User: The target is 4a-hydroxytetrahydrobiopterin dehydratase from Rhodobacterales, possibly just one domain of it, and the binder is a nanobody.

Target sequence: MSVTAATPSDWKTVGKTASITRRFEFPDYARTSAFLDRVNALSEETGLFPDLGFAATYVNVTIPDDPERDQFALRINEAYAEGAE

Starting nanobody: QVQLQESGGGLVQAGGSLRLSCAASGYTFSIIVMGWYRQAPGKEREFVAAIDIGGGASYADSVKGRFTISRDNAKNTVYLQMNSLKPEDTAVYYCAAHAIGRPVRLYWGQGTQVTVSS

The predicted pose of the binder on its target:
């Protein structure tokens, strides 16, 4: 029974695919880069690899439909909050 | 495997200028962000500037107004024009790049020395 709470409110459903997405913004590339490293570490730990569209100061994360989708989104939110200091 | 090669470092008087280049090779050219970090002796590596494939640039506060980053997407080459150099800009300058992939990977160059004498 690992039914989590509903999709975190700051993530949006993408069309009819049941994927969810959120845009993360950063003041500079160093913080963007650090976030990408944390997401990579989460992917290696869980085996879940989101699509990452990124630039110097933002990352768009799209998580596919997966039993762990909403929990992964929460962990990404936590990784973002850690970088906010 | 992406390889990054810096050039353009050297010795310059305070108030002078240098232009660094970094060329990427050896892999697909889906390099989204390229940029520069620097590391002075006894200090941690710090962010200097970055530019993405769409031309969006980001600068550290310490270099704003003095350094300008640009890139040639066709050559996957990034440039750092460094003006009004100060002794505190003395460091090894490293090129860095993020390329598309699973996982998204960060690549580093070997570094080029910039020395600003007073």
């Amino acid at each position: 029974m690992s039914v989590t709470a509903a999709t975190p409110s700051d993530w949006k459903t993408v069309g009819k695919t049941a994927s969810i997405t959120r845009r993360f913004e950063f003041p500079d590339y160093a913080r963007t880069s650090a976030f990408l490293d944390r997401v990579n570490a989460l992917s290696e730990e869980t085996g879940l690899f989101p699509d990452l569209g990124f630039a110097a100061t933002y990352v768009n994360v799209t998580i596919p439909d997966d039993p762990e989708r909403d929990q992964f989104a929460l962990r990404i939110n936590e990784a973002y909050a850690e970088g906010a200091e | 495997q992406v390889q990054l090669q810096e050039s353009g470092g050297g010795l310059v008087q305070a108030g002078g200028s240098l232009r660094l280049s970094c060329a990427a090779s050896g892999y697909t050219f889906s390099i989204i962000v390229m940029g520069w970090y620097r590391q002075a002796p006894g200090k941690e590596r710090e962010f200097v500037a970055a530019i993405d494939i769409g031309g969006g640039a980001s600068y550290a506060d310490s270099v704003k107004g003095r350094f300008t980053i640009s890139r040639d997407n066709a050559k996957n080459t990034v440039y750092l024009q460094m003006n009004s150099l100060k002794p505190e800009d003395t460091a090894v300058y490293y090129c860095a790049a993020h390329a598309i992939g699973r996982p998204v990977r960060l690549y580093w160059g070997q570094g080029t020395q910039v020395t600003v004498s007073s």

What does the site look like?

Reply: It spans the target's helical Tyr29, Ser33, Leu36 and Asn40, the strand residues Leu52 and Phe54, and loop residues including Phe49, Ala55 and Ala56. Numbering runs sequentially along each chain, without an antibody scheme. All structures and outcomes here are computed predictions, with no measurements behind them.

User: Relative to the starting design, would His98Phe be expected to raise or lower binding?

Reply: Lower it sharply, most likely. In CDR3, His98 hydrogen-bonds to the target's Tyr29 and rests against Ser33, Leu36 and Phe54. Phenylalanine's ring cannot make that bond, which may be why no reliable pose emerges.

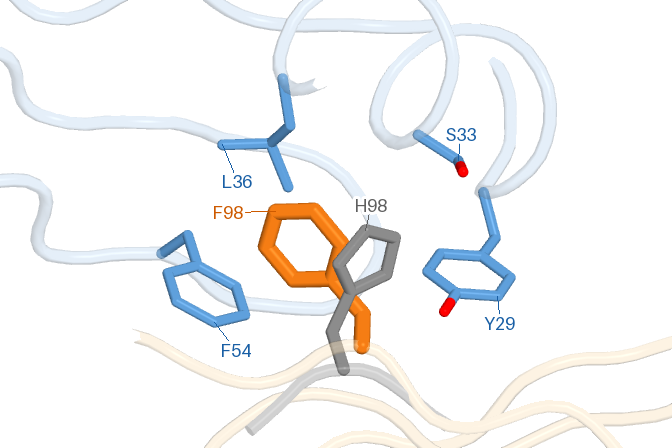
His98Phe overlaid on the earlier pose, with the old side chain gray, the new one orange, and target Tyr29, Ser33, Leu36 and Phe54 blue. Each close-up shows one of several predicted models, with close polar atoms joined by dashes; some don't hold up in repeat predictions, and the text doesn't count them.

User: Which direction does predicted affinity move with Ser58Val + Arg102Leu?

Reply: Downward. Ser58 in CDR2 and Arg102 in CDR3 hydrogen-bond to the target backbone at Tyr29 and Phe49, respectively. Neither replacement side chain can do so, and the variant's placement is uncertain. Either mutation could be responsible.

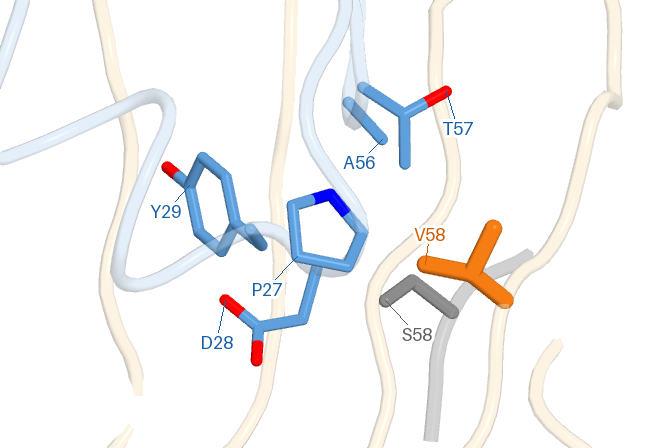
Ser58Val near target Asp28, Tyr29 and Ala56.

User: How's modelled binding affected by Ser58Arg?

Reply: Negatively, with no dependable pose. Arginine can donate hydrogen bonds, but may be too long to replace serine against the backbone of target Tyr29.

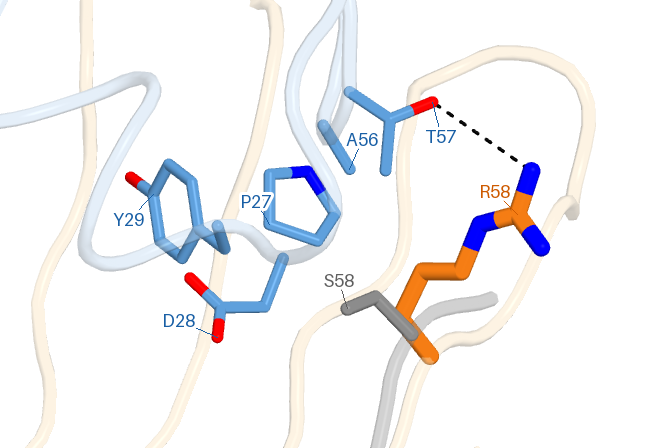
Ser58Arg near target Asp28, Tyr29 and Ala56.

User: What happens to computed affinity when Val104Ile is introduced?

Reply: It holds about steady, so valine stays. Isoleucine keeps this CDR3 position's backbone hydrogen bond to target Asn40 and its packing against Leu52 and Phe54. It also reaches Leu36, without evident benefit.

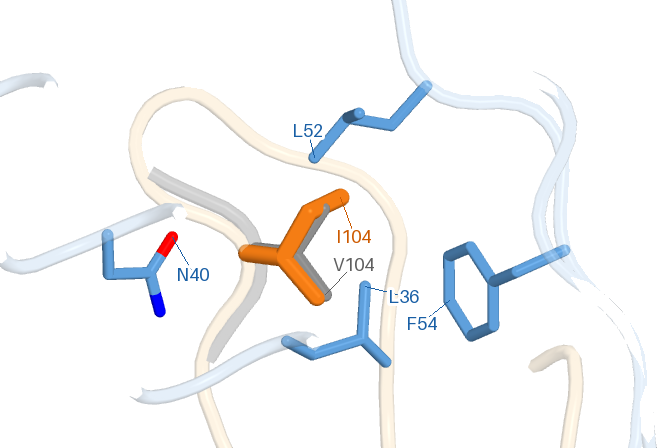
Val104Ile with target Leu36, Asn40, Leu52 and Phe54.

User: Would Ala97Phe + Val104Ser be expected to raise or lower binding?

Reply: Lower it, most likely. Ser104 adds a hydrogen bond to target Asn40 but gives up Leu52 and Phe54. Ala97 grazes target Tyr29, whereas Phe97 makes no lasting contact. The binder's Val33 and Tyr37 also lose packing. Reduced hydrophobic contact is a plausible cause, though the mutations aren't separated.

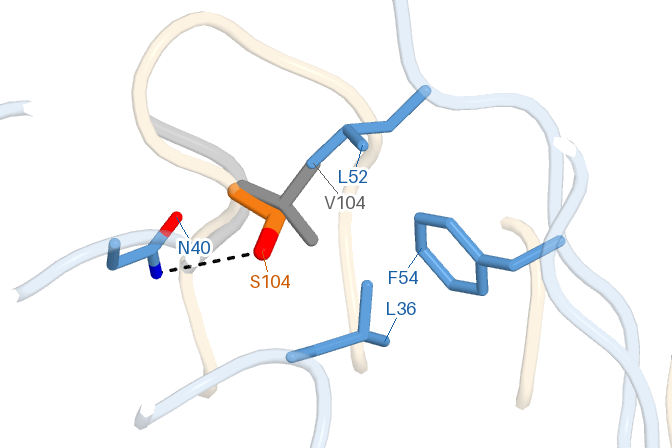
Val104Ser with target Leu36, Asn40, Leu52 and Phe54.

User: Which way does predicted affinity go with Ile32Gln?

Reply: Upward by a wide margin, making this the running best. Both side chains lie against target Phe54 from CDR1, and the binder's Ser58 now also packs against Tyr29. Glutamine may suit a partly exposed spot, but the contacts hardly explain so large a gain.

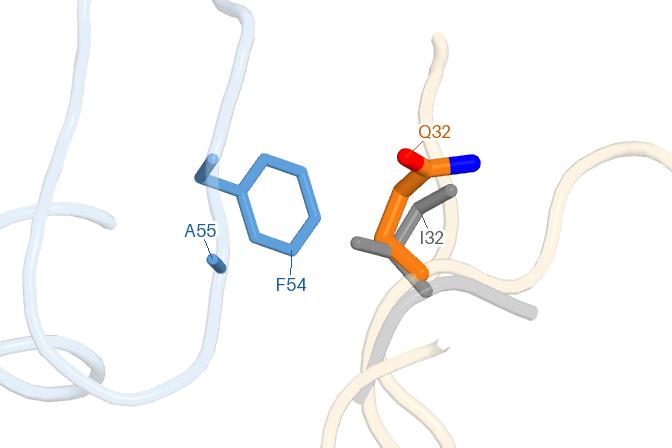
Ile32Gln beside target Phe54 and Ala55.

User: How's modelled binding affected by Asp52Phe + Leu106Ile?

Reply: Very negatively, and the pose becomes unreliable. Asp52 in CDR2 fits against target Ala55 and Ala56, hydrogen-bonding to the latter's backbone, while Leu106 only brushes Tyr29 and Ser33. I suspect the bulky, nonpolar Phe52, though it isn't tested alone.

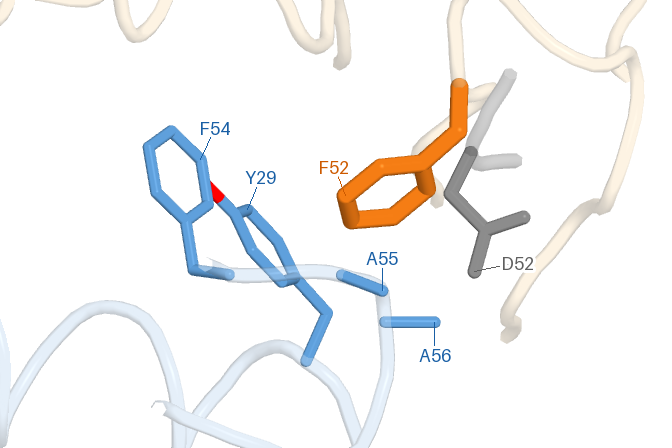
Asp52Phe with target Phe54, Ala55 and Ala56.

User: What happens to computed affinity with Asp52Glu?

Reply: It falls steeply. Glutamate keeps aspartate's contacts, and the binder's Tyr37, Phe47 and His98 gain some around target Asp28 to Ala30. However, Ser58 loses its hydrogen bond and packing with target Tyr29. The longer side chain may shift how the nanobody sits.

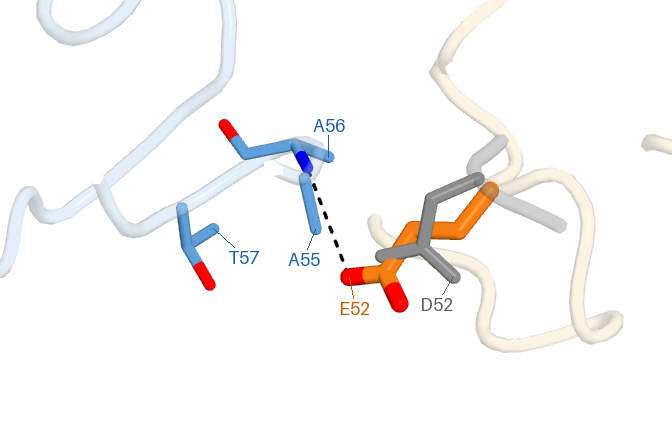
Asp52Glu with target Ala55, Ala56 and Thr57.

User: Should Val33Leu + Ala50Val + Arg102Leu raise or lower predicted binding?

Reply: Lower it greatly, with no trustworthy pose. The binder's Val33 nestles against target Tyr29, Phe54 and Ala55, its Ala50 against Tyr29, and its Arg102 against Phe49. Enlarging the first two could crowd Tyr29.

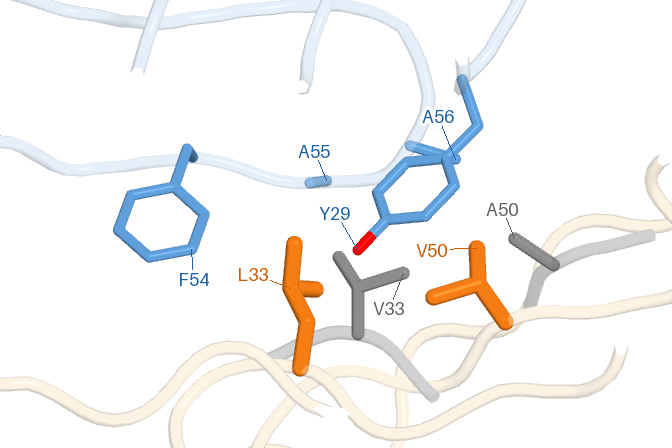
Val33Leu + Ala50Val with target Tyr29, Phe54 and Ala55.

User: Which direction does predicted affinity move with Val33Leu alone?

Reply: Far downward, again without a settled pose. This mutation suffices for a large loss, suggesting that the space between target Tyr29 and Phe54 fits valine too closely to accept leucine.

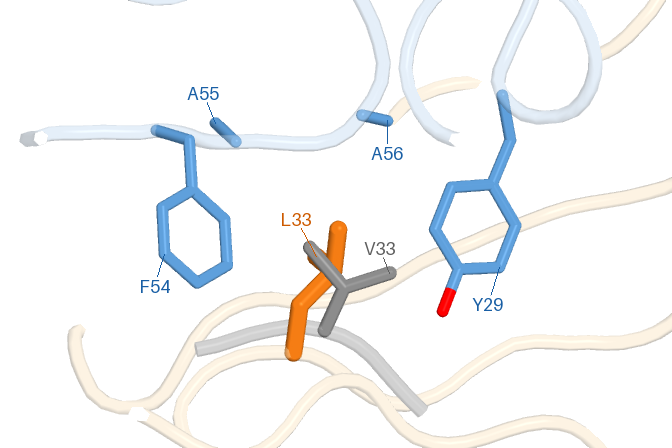
Val33Leu with target Tyr29, Phe54 and Ala55.

User: How's modelled binding affected by Phe29Ser + Gly56Lys?

Reply: Positively, and both join the running best. Binder position 29 has no persistent target contact either way. Gly56 only skims target Ala56, whereas Lys56 lies against Thr57. The binder's Arg102 also gains a salt bridge to target Asp51. These additions may help, but neither mutation can be credited alone.

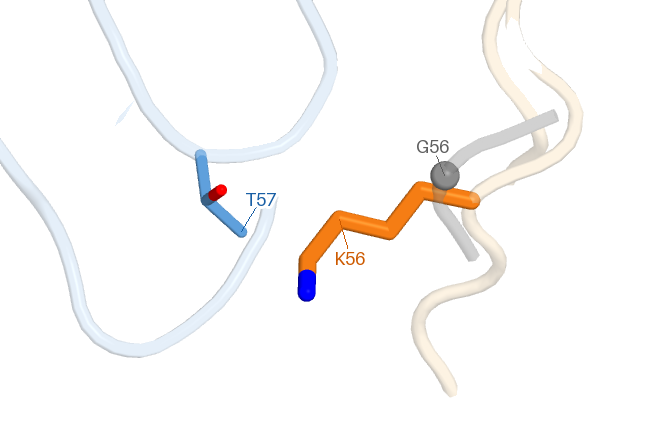
Gly56Lys beside target Thr57.

User: What happens to computed affinity with Gln32Leu + Asp52Tyr + Leu106Gly?

Reply: It drops heavily, leaving the pose in doubt. The mutations replace Gln32 against target Phe54, Asp52 against Ala55 and Ala56, and Leu106 at the fringe of Tyr29. Tyrosine being too large would fit the earlier results at binder position 52, though the others may contribute.

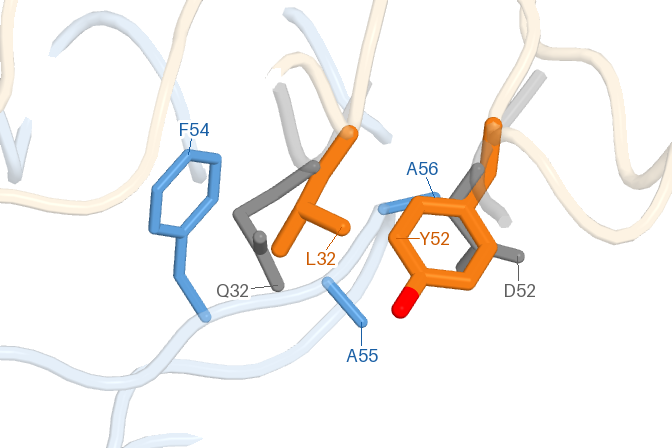
Asp52Tyr + Gln32Leu with target Phe54, Ala55 and Ala56.

User: Would Gln32Ile + His98Lys + Ile100Val be expected to raise or lower binding?

Reply: Neither, most likely, so the running best stands. Lys98 loses target Tyr29 but keeps its other packing, hydrogen-bonds to Ser33 and forms a salt bridge with Asp37. Ile32 still meets target Phe54, while Val100 largely withdraws from it. Given glutamine's earlier advantage, gains and losses may be cancelling.

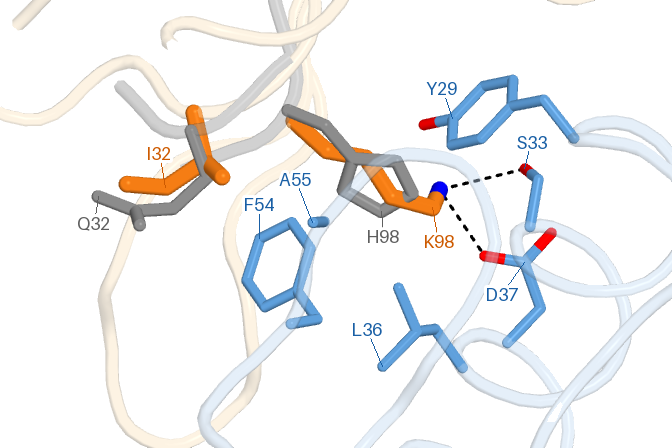
His98Lys + Gln32Ile with target Tyr29, Ser33, Asp37 and Phe54.

User: Which way does predicted affinity go with His98Trp + Val104Arg?

Reply: Steeply downward, and no convincing pose is found. Tryptophan may overfill histidine's space by target Tyr29, while arginine brings charge to valine's hydrophobic spot on Leu52 and Phe54. Either could account for it.

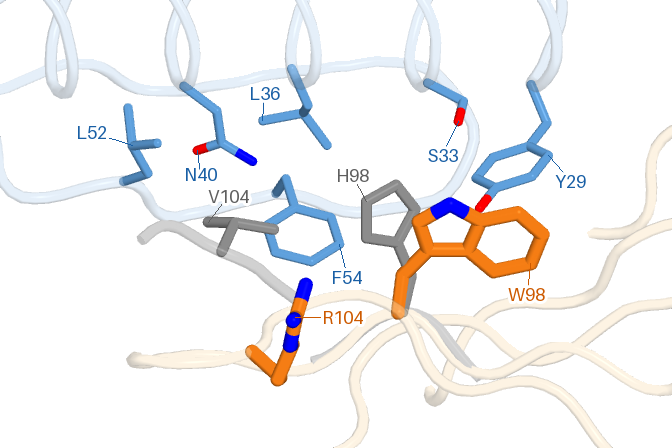
His98Trp + Val104Arg overlaid on the earlier pose, with target Tyr29, Asn40, Leu52 and Phe54.

User: How's modelled binding affected by Ile53Thr + Ser58Asp + Pro103Leu?

Reply: Positively, and all three carry forward. Leu103 keeps proline's contacts with target Asn40 and Phe49 and extends to Glu44. Asp58 preserves serine's interactions with target Tyr29, and binder position 53 stays off the interface. Val104 trades target Leu52 for Leu36, His98 leaves Leu36, and Arg102 loses its salt bridge. Leucine's reach may help, but its share is unknown.

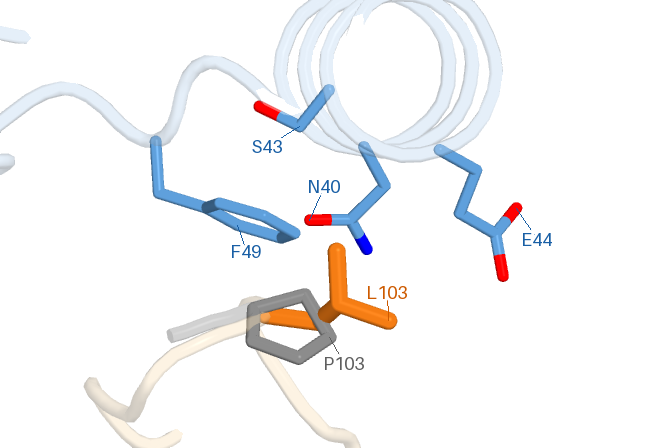
Pro103Leu with target Asn40, Glu44 and Phe49.

User: What happens to computed affinity with Asp58Ser + Ala99Leu?

Reply: It falls a long way. Ser58 retains the hydrogen bond to target Tyr29's backbone but loses the packing there. Leu99, like alanine, scarcely reaches target Phe54, and the binder's His98 regains Leu36. These modest shifts don't explain the size of the loss.

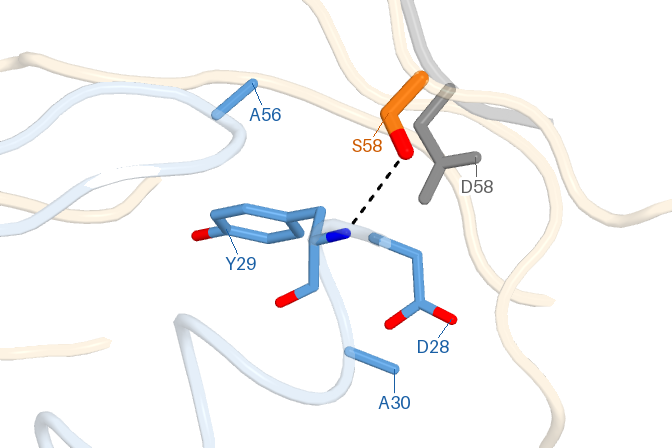
Asp58Ser near target Asp28, Tyr29 and Ala30.

User: Which design comes out best overall?

Reply: The one carrying Phe29Ser + Ile32Gln + Ile53Thr + Gly56Lys + Ser58Asp + Pro103Leu. It is predicted to bind far better than the start, with a confidently modelled interface.

Final sequence: QVQLQESGGGLVQAGGSLRLSCAASGYTSSIQVMGWYRQAPGKEREFVAAIDTGGKADYADSVKGRFTISRDNAKNTVYLQMNSLKPEDTAVYYCAAHAIGRLVRLYWGQGTQVTVSS

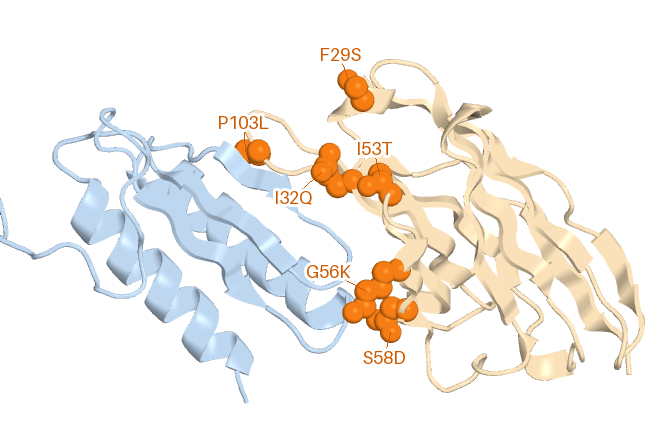
The final complex, with the target pale blue, the binder pale orange and side chains that differ from the start as orange spheres.

User: What does this target want from a binder?

Reply: The predictions favor a close fit around its Tyr29 and Phe54. On the binder, that means compact Val33 touching both, Ala50 and framework Phe47 against Tyr29, and Gln32 and Ile100 against Phe54. Position 98 seems to need hydrogen bonding, from histidine or possibly lysine.

Short polar side chains suit the target's backbone: binder Asp52 at Ala56, and aspartate or serine at binder position 58 beside Tyr29. Valine or isoleucine at binder position 104 covers the hydrophobic patch while its backbone bonds to target Asn40. The binder's Lys56 and Leu103 extend the edges, though each is favored only in combination.

The predictions argue against enlarging binder residues 33 or 52, placing arginine at 58 or phenylalanine at 98, and, less certainly, making 104 polar. Even one extra carbon can be costly where the fit appears tight.